Q: The target is a YjbQ family protein, with this sequence: MKIINVKTSVRTQMVDITSEVRRAITESGVKDGLCFVFVPHTTAGITINENADDDVKIDIVNALNRLIPQRGDYRHVEGNSDAHIKATLVGSSVVLAIEDGRPVLGTWQGVLFCEFDGPRKRKVIVKCVNSETSKR

The starting design is a 70-residue minibinder: GVPFTKEELLEMRRTLYRVSDEIMDFLAQLAKASGGETRQAILDFADRVIEALHAMMRMLTQMVEEVEAQ

Predicted starting complex, target first:
Amino acid sequence: MKIINVKTSVRTQMVDITSEVRRAITESGVKDGLCFVFVPHTTAGITINENADDDVKIDIVNALNRLIPQRGDYRHVEGNSDAHIKATLVGSSVVLAIEDGRPVLGTWQGVLFCEFDGPRKRKVIVKCVNSETSKR
Amino acid sequence: GVPFTKEELLEMRRTLYRVSDEIMDFLAQLAKASGGETRQAILDFADRVIEALHAMMRMLTQMVEEVEAQ
């Protein structure tokens, strides 16, 4: 199990952590199996989307902020209900297949950590498992 | 200056998205048909191709932004 530390600088931010996930897979020694990526925070999430064109990330952030405004008729007294909702919509985990010691990703896909209540120091958990369990 | 129109740059981006699937499918098929050091070399080359495709997309994106700012 590996922990990736992510430092965010603004309230809503998508951070490409694909290289860190690839490194975690390499260090695990798993050649064929699954890679579990989990965000243990209620106001952040994880997704797989395009990492080569920064406009995609900008468009996602802007659209989420329009759909779920920071200010609204919310009951949560901390005033960050928008962050909780965005985290719920995006989700807190992704699973990647591992083949030949590499994550199976499309050409334009990356693993994107999503901050919704920054700036903060955040953790991402990466755990890799083999396709088969040794019987003996 | 940027030597291309916005429309030309957008067509280059569309072409890059479209062609990349074919290139990566070919490399995947080649790797699947190969073993040992040959398979590993093909997979390493595919990783470099992905990096080049990403760099090209970033460059085209920047050029579009520069044309729009003129």
């Amino acid at each position: 199990m590996k922990i990736i530390n992510v430092k965010t600088s603004v309230r809503t931010q998508m951070v490409d952590i694909t290289s860190e996930v690839r490194r975690a897979i390499t260090e695990s020694g798993v050649k064929d199996g699954l890679c579990f990526v989990f965000v243990p925070h209620t106001t952040a999430g994880i997704t797989i989307n395009e990492n080569a064109d920064d406009d995609v990330k900008i468009d996602i952030v802007n659209a989420l902020n329009r759909l779920i405004p920071q200010r609204g008729d919310y009951r949560h007294v901390e005033g960050n209900s928008d962050a909780h909702i965005k985290a719920t919509l995006v989700g807190s985990s992704v699973v990647l297949a591992i083949e030949d010691g590499r994550p199976v990703l499309g050409t334009w896909q990356g693993v994107l950590f999503c901050e919704f209540d920054g700036p903060r120091k955040r953790k991402v958990i990466v755990k890799c498992v083999n396709s088969e369990t040794s019987k003996r | 200056g940027v030597p291309f129109t916005k429309e030309e740059l957008l067509e280059m981006r569309r072409t890059l998205y479209r062609v990349s699937d074919e290139i990566m499918d070919f490399l995947a098929q080649l790797a699947k048909a190969s073993g040992g050091e040959t398979r590993q070399a093909i997979l390493d080359f595919a990783d470099r191709v992905i990096e080049a495709l990403h760099a090209m997309m970033r460059m085209l994106t920047q050029m579009v932004e520069e044309v729009e700012a003129q």

How does it sit on the target?

A: All structures and binding outcomes here are computed predictions, not measurements. Two binder helices meet the target's loop residue Trp108, surrounding it with Leu16, Tyr17, Ser20, Leu53, His54 and Met57. On one side, binder Arg39, Asp44 and Asp47 form salt bridges with a target patch of Asp100, Arg102 and Arg22. Elsewhere, binder Tyr17, Arg13 and Glu65 face the target's acidic Glu50, Asp53 and Asp55.

Q: Should the R39L/H54N variant bind worse than the start?

A: Yes, it is predicted to bind far worse. In the second helix, binder Arg39 pairs with target Asp100, while His54 rests against target Ala52 and Trp108 and hydrogen-bonds to the Thr107 backbone. Leucine lacks the charge and asparagine the ring, so either could be responsible. The variant has no reliable pose to inspect.

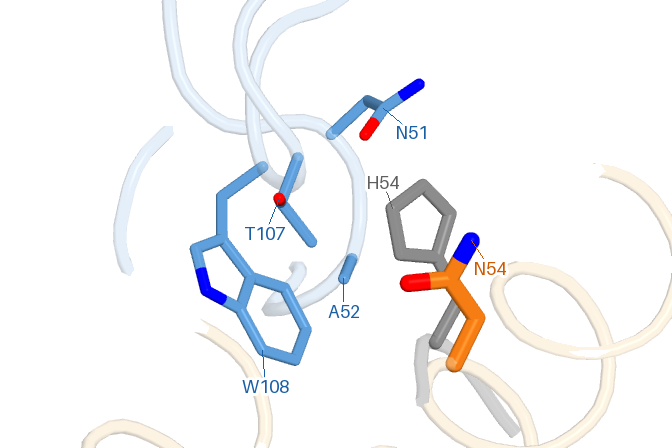
H54N overlaid on the earlier pose, with the old side chain gray, the new one orange, and target Asn51, Ala52, Thr107 and Trp108 blue. Each close-up shows one of several predicted models, with close polar atoms joined by dashes; the description keeps to bonds found in a majority of the models.

Q: What's the binding outcome of D44A/L53Q?

A: A large predicted reduction, with no trustworthy placement. Alanine cannot keep binder Asp44's salt bridge to target Arg102, and glutamine puts a polar group where Leu53 meets target Trp108. Both plausibly hurt, but their effects can't be separated.

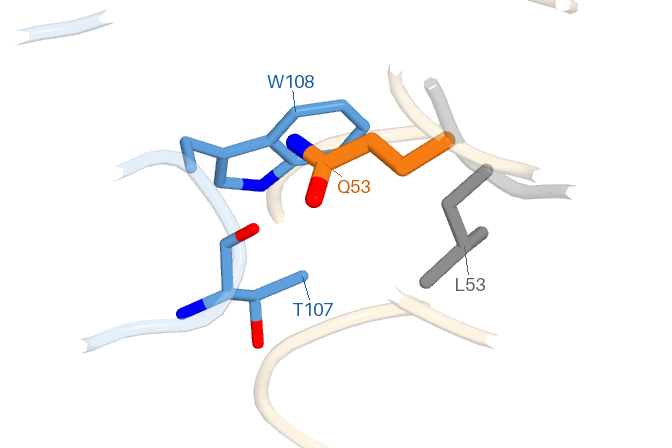
L53Q overlaid on the earlier pose, beside target Thr107 and Trp108.

Q: Would S20G/E65W be worth keeping?

A: Yes, predicted binding improves greatly, and this becomes the working design. Late in the second helix, Glu65 puts a negative charge near target Asp55, whereas Trp65 lies against Asp54 and Asp55 and hydrogen-bonds to the latter. In the first helix, Gly20 gives up serine's hydrogen bond to target Trp108, binder Asp21 gains one, and Leu16 loses its packing there. Binder Thr61 also gains a bond to target Asp53. Relieved repulsion may help, though neither change is tested alone.

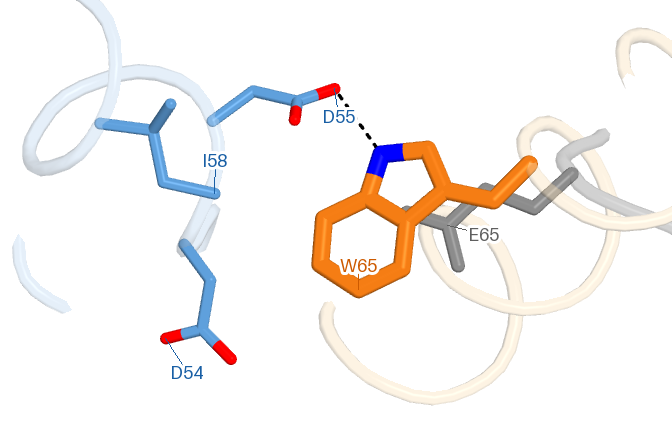
E65W with target Asp54, Asp55 and Ile58.

Q: Should W65K bind worse than that working design?

A: No, it is predicted to bind about the same, so Trp65 stays. Lysine trades the ring's contacts for a salt bridge to target Asp55, and binder Thr61 loses its bond to target Asp53. Charge pairing may make up for the packing.

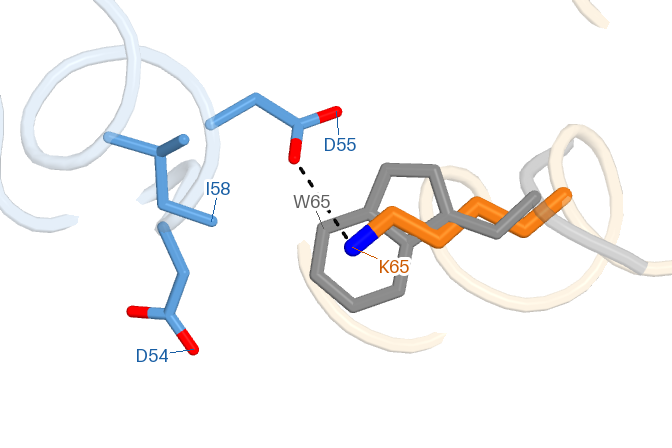
W65K with target Asp54, Asp55 and Ile58.

Q: What is the outcome of G20Q/D47N?

A: A large predicted reduction, with no dependable pose. Glutamine at binder position 20 might crowd target Thr107 and Trp108, while asparagine removes the charge that pairs binder Asp47 with target Arg102. Neither change is isolated, and neither is kept.

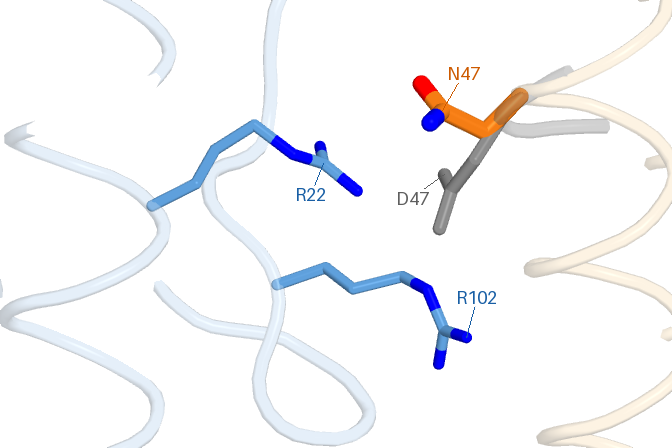
D47N overlaid on the earlier pose, beside target Arg22 and Arg102.

Q: Is W65R worth adopting?

A: Not especially; modelled binding barely changes, and Trp65 remains. Like lysine, arginine exchanges the ring's contacts with target Asp54 and Asp55 for a salt bridge to Asp55. This suggests that the acidic spot accepts either a positive side chain or an aromatic hydrogen-bond donor.

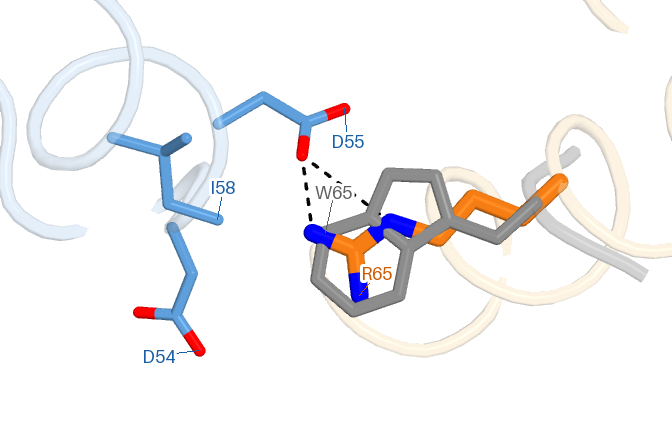
W65R with target Asp54, Asp55 and Ile58.

Q: Should L16V bind worse than the working design?

A: No, predicted binding is about the same, so Leu16 stays. Both side chains only graze target Trp108 from the first helix, so shortening this one probably costs little.

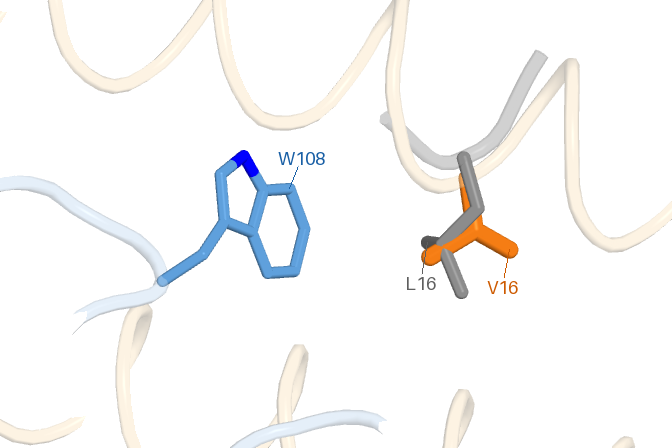
L16V with target Trp108.

Q: What does M57W do to binding?

A: It is expected to weaken it. Binder Met57 sits against target Ala52 and Asp53. Tryptophan keeps those contacts, hydrogen-bonds to Asp53 and reaches Trp108, but binder Tyr17 loses its hold on target Glu50, and Thr61 its bond to target Asp53. The bulky ring seems to disturb its neighbours.

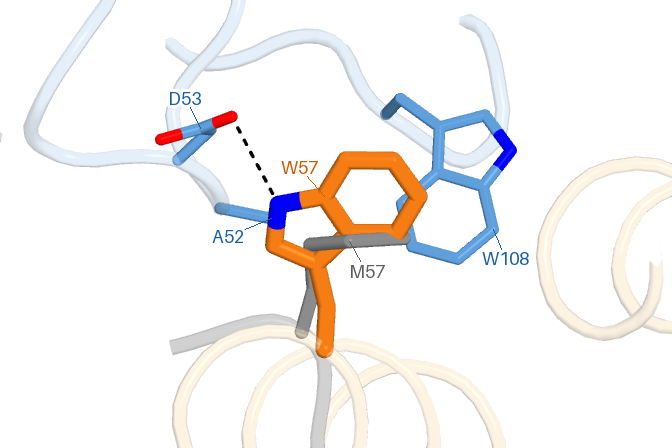
M57W with target Ala52, Asp53 and Trp108.

Q: How does Y17R/M24Q come out?

A: With no real predicted shift, so it isn't carried forward. Arg17 replaces tyrosine's hydrogen bond to target Glu50 with a salt bridge and still lies against Trp108. Binder Gln24 touches target Thr107 as methionine does. Both seem to cover the old roles, although binder Thr61's bond to target Asp53 is lost.

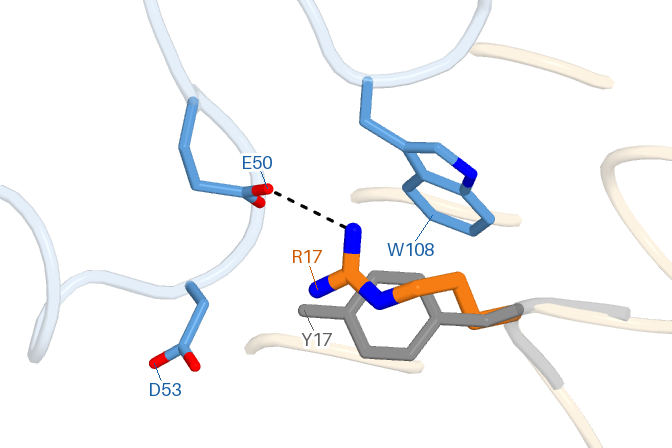
Y17R with target Glu50, Asp53 and Trp108.

Q: Would L43W be worth keeping?

A: Not especially; computed binding hardly moves, and Leu43 stays. Tryptophan keeps leucine's contacts with target Asp100 and Arg102 and adds a hydrogen bond to Asp100, while binder Lys32 pairs with target Glu99. However, binder Gln40 and Asp44 lose their bonds to Arg102, so gains and losses may cancel.

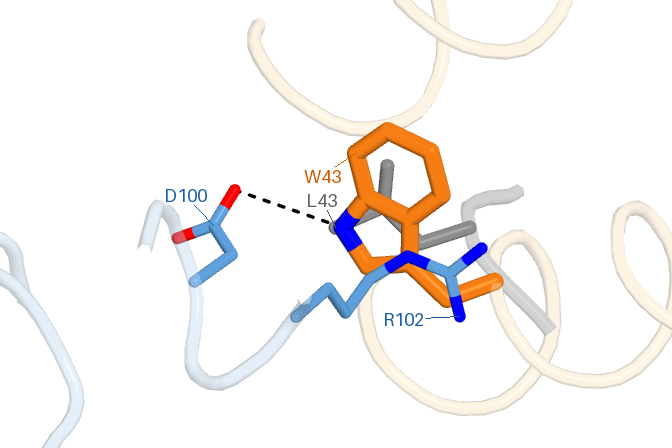
L43W with target Asp100 and Arg102.

Q: Should M57K weaken binding?

A: Yes, the prediction is far worse. Lysine forms salt bridges with target Glu50 and Asp53 but gives up methionine's contact with Ala52, and binder Gln40, Thr61 and Trp65 each lose an interaction. Partly burying a charge may cost more than the bridges repay.

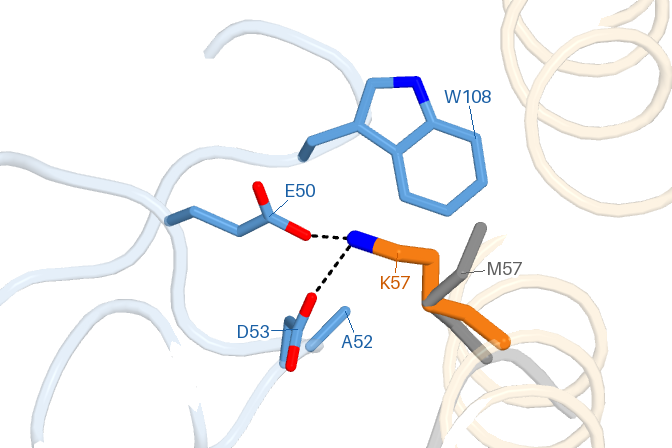
M57K with target Glu50, Ala52, Asp53 and Trp108.

Q: What's the outcome of D47Q?

A: A predicted improvement, and it joins the working design. Binder Asp47's salt bridge to target Arg102 gives way to a glutamine that lies against target Arg22 and hydrogen-bonds to it. The longer, neutral side chain may reach that arginine more comfortably.

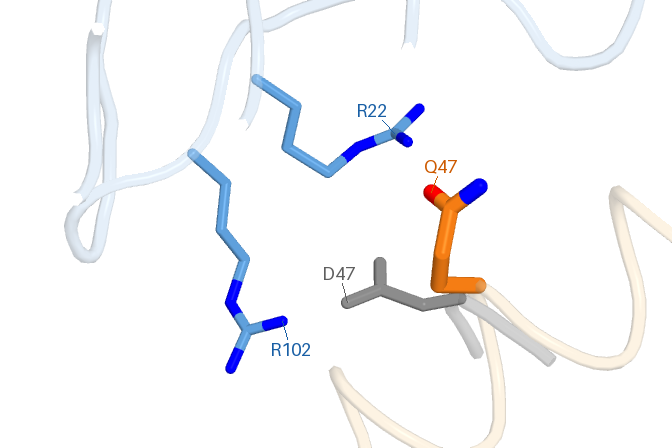
D47Q with target Arg22 and Arg102.

Q: Is R13K worth adopting?

A: Yes, modelled binding improves, so it is carried forward too. From the first helix, Arg13 pairs only with target Asp53, whereas lysine pairs with both Asp53 and Asp55. That apparently outweighs binder Trp65's lost packing against Asp55.

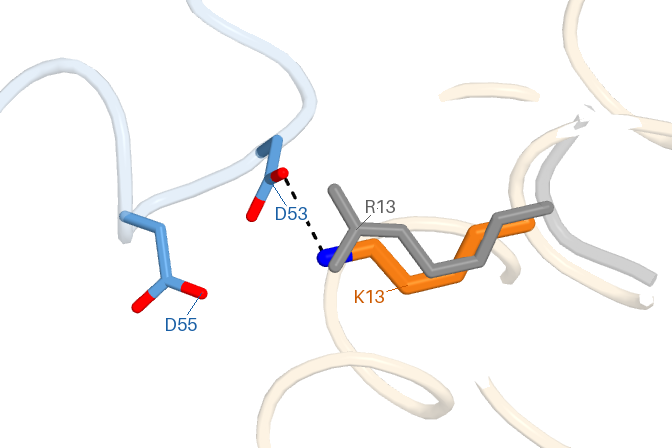
R13K with target Asp53 and Asp55.

Q: Should T61N bind worse than the updated working design?

A: Yes, it is predicted to. Asparagine keeps threonine's hydrogen bond to target Asp53 but no longer rests against Asp55, and binder Arg58 loses its packing against target Asp54. Threonine's branched shape may fit here more closely.

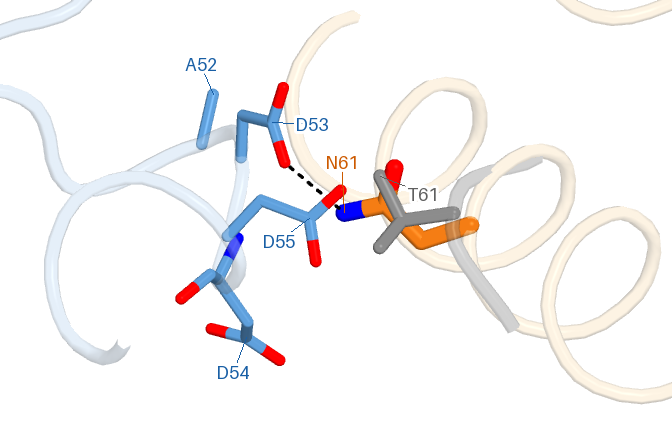
T61N with target Ala52, Asp53, Asp54 and Asp55.

Q: What happens with L16W/R39H?

A: Predicted binding falls. Trp16, like leucine, scarcely reaches target Trp108, while His39 offers target Asp100 a hydrogen bond in place of arginine's salt bridge. Losing that charge pair is a plausible cause, but the larger residue at 16 can't be excluded.

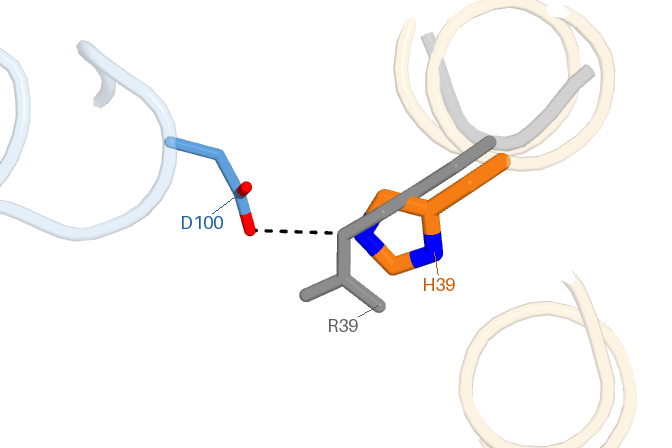
R39H with target Asp100.

Q: Would Y17F be worth keeping?

A: No, binding is expected to decline. Phenylalanine preserves the ring's contacts with target Glu50 and Trp108 but lacks the hydroxyl that bonds to Glu50. Together with the Arg17 variant, this suggests that a polar link to Glu50 matters.

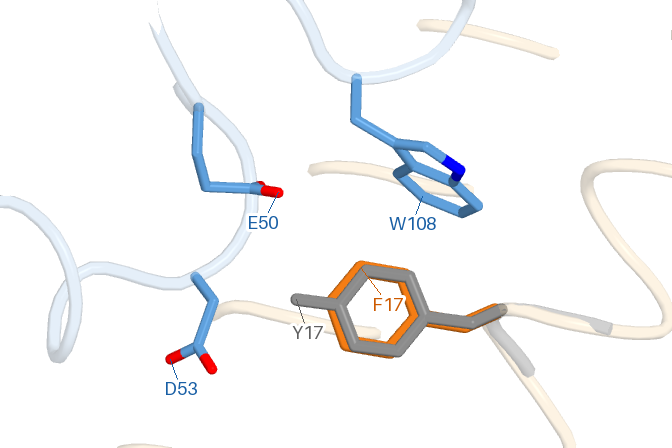
Y17F with target Glu50, Asp53 and Trp108.

Q: Which design is best overall?

A: The one carrying R13K/S20G/D47Q/E65W. It has a confidently modelled interface and is predicted to bind far better than the start: GVPFTKEELLEMKRTLYRVGDEIMDFLAQLAKASGGETRQAILDFAQRVIEALHAMMRMLTQMVWEVEAQ

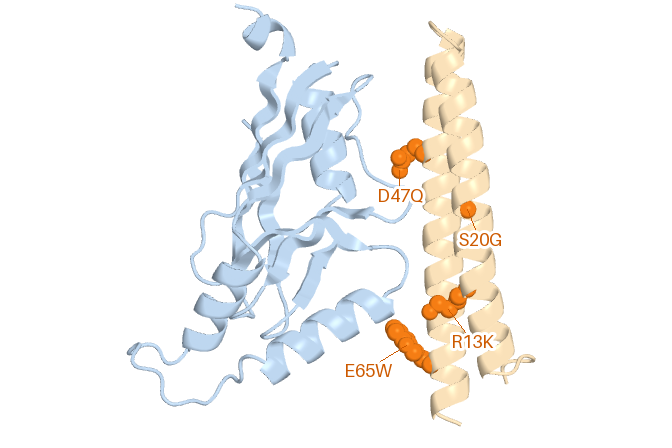
The final complex, with the target pale blue, the binder pale orange and side chains that differ from the start as orange spheres.

Q: What does this target want from a binder?

A: Around target Trp108 and Ala52, the predictions favor keeping binder Tyr17, Leu53, His54 and Met57. Position 17 seems to need both packing and a polar link to target Glu50, and 57 a flexible, uncharged side chain. Facing target Asp53 to Asp55, they favor lysine at 13, threonine at 61, and tryptophan or a positive residue at 65. At the other charged patch, they favor binder Arg39 and Asp44 opposite target Asp100 and Arg102, plus glutamine at 47, although its contact with target Arg22 is not evident in the final model.

They argue against a bulky ring or lysine at 57 and, more tentatively, an acid at 65 or a long side chain in place of Gly20. The evidence for those last two, and for 39, 44, 53 and 54, comes only from paired changes.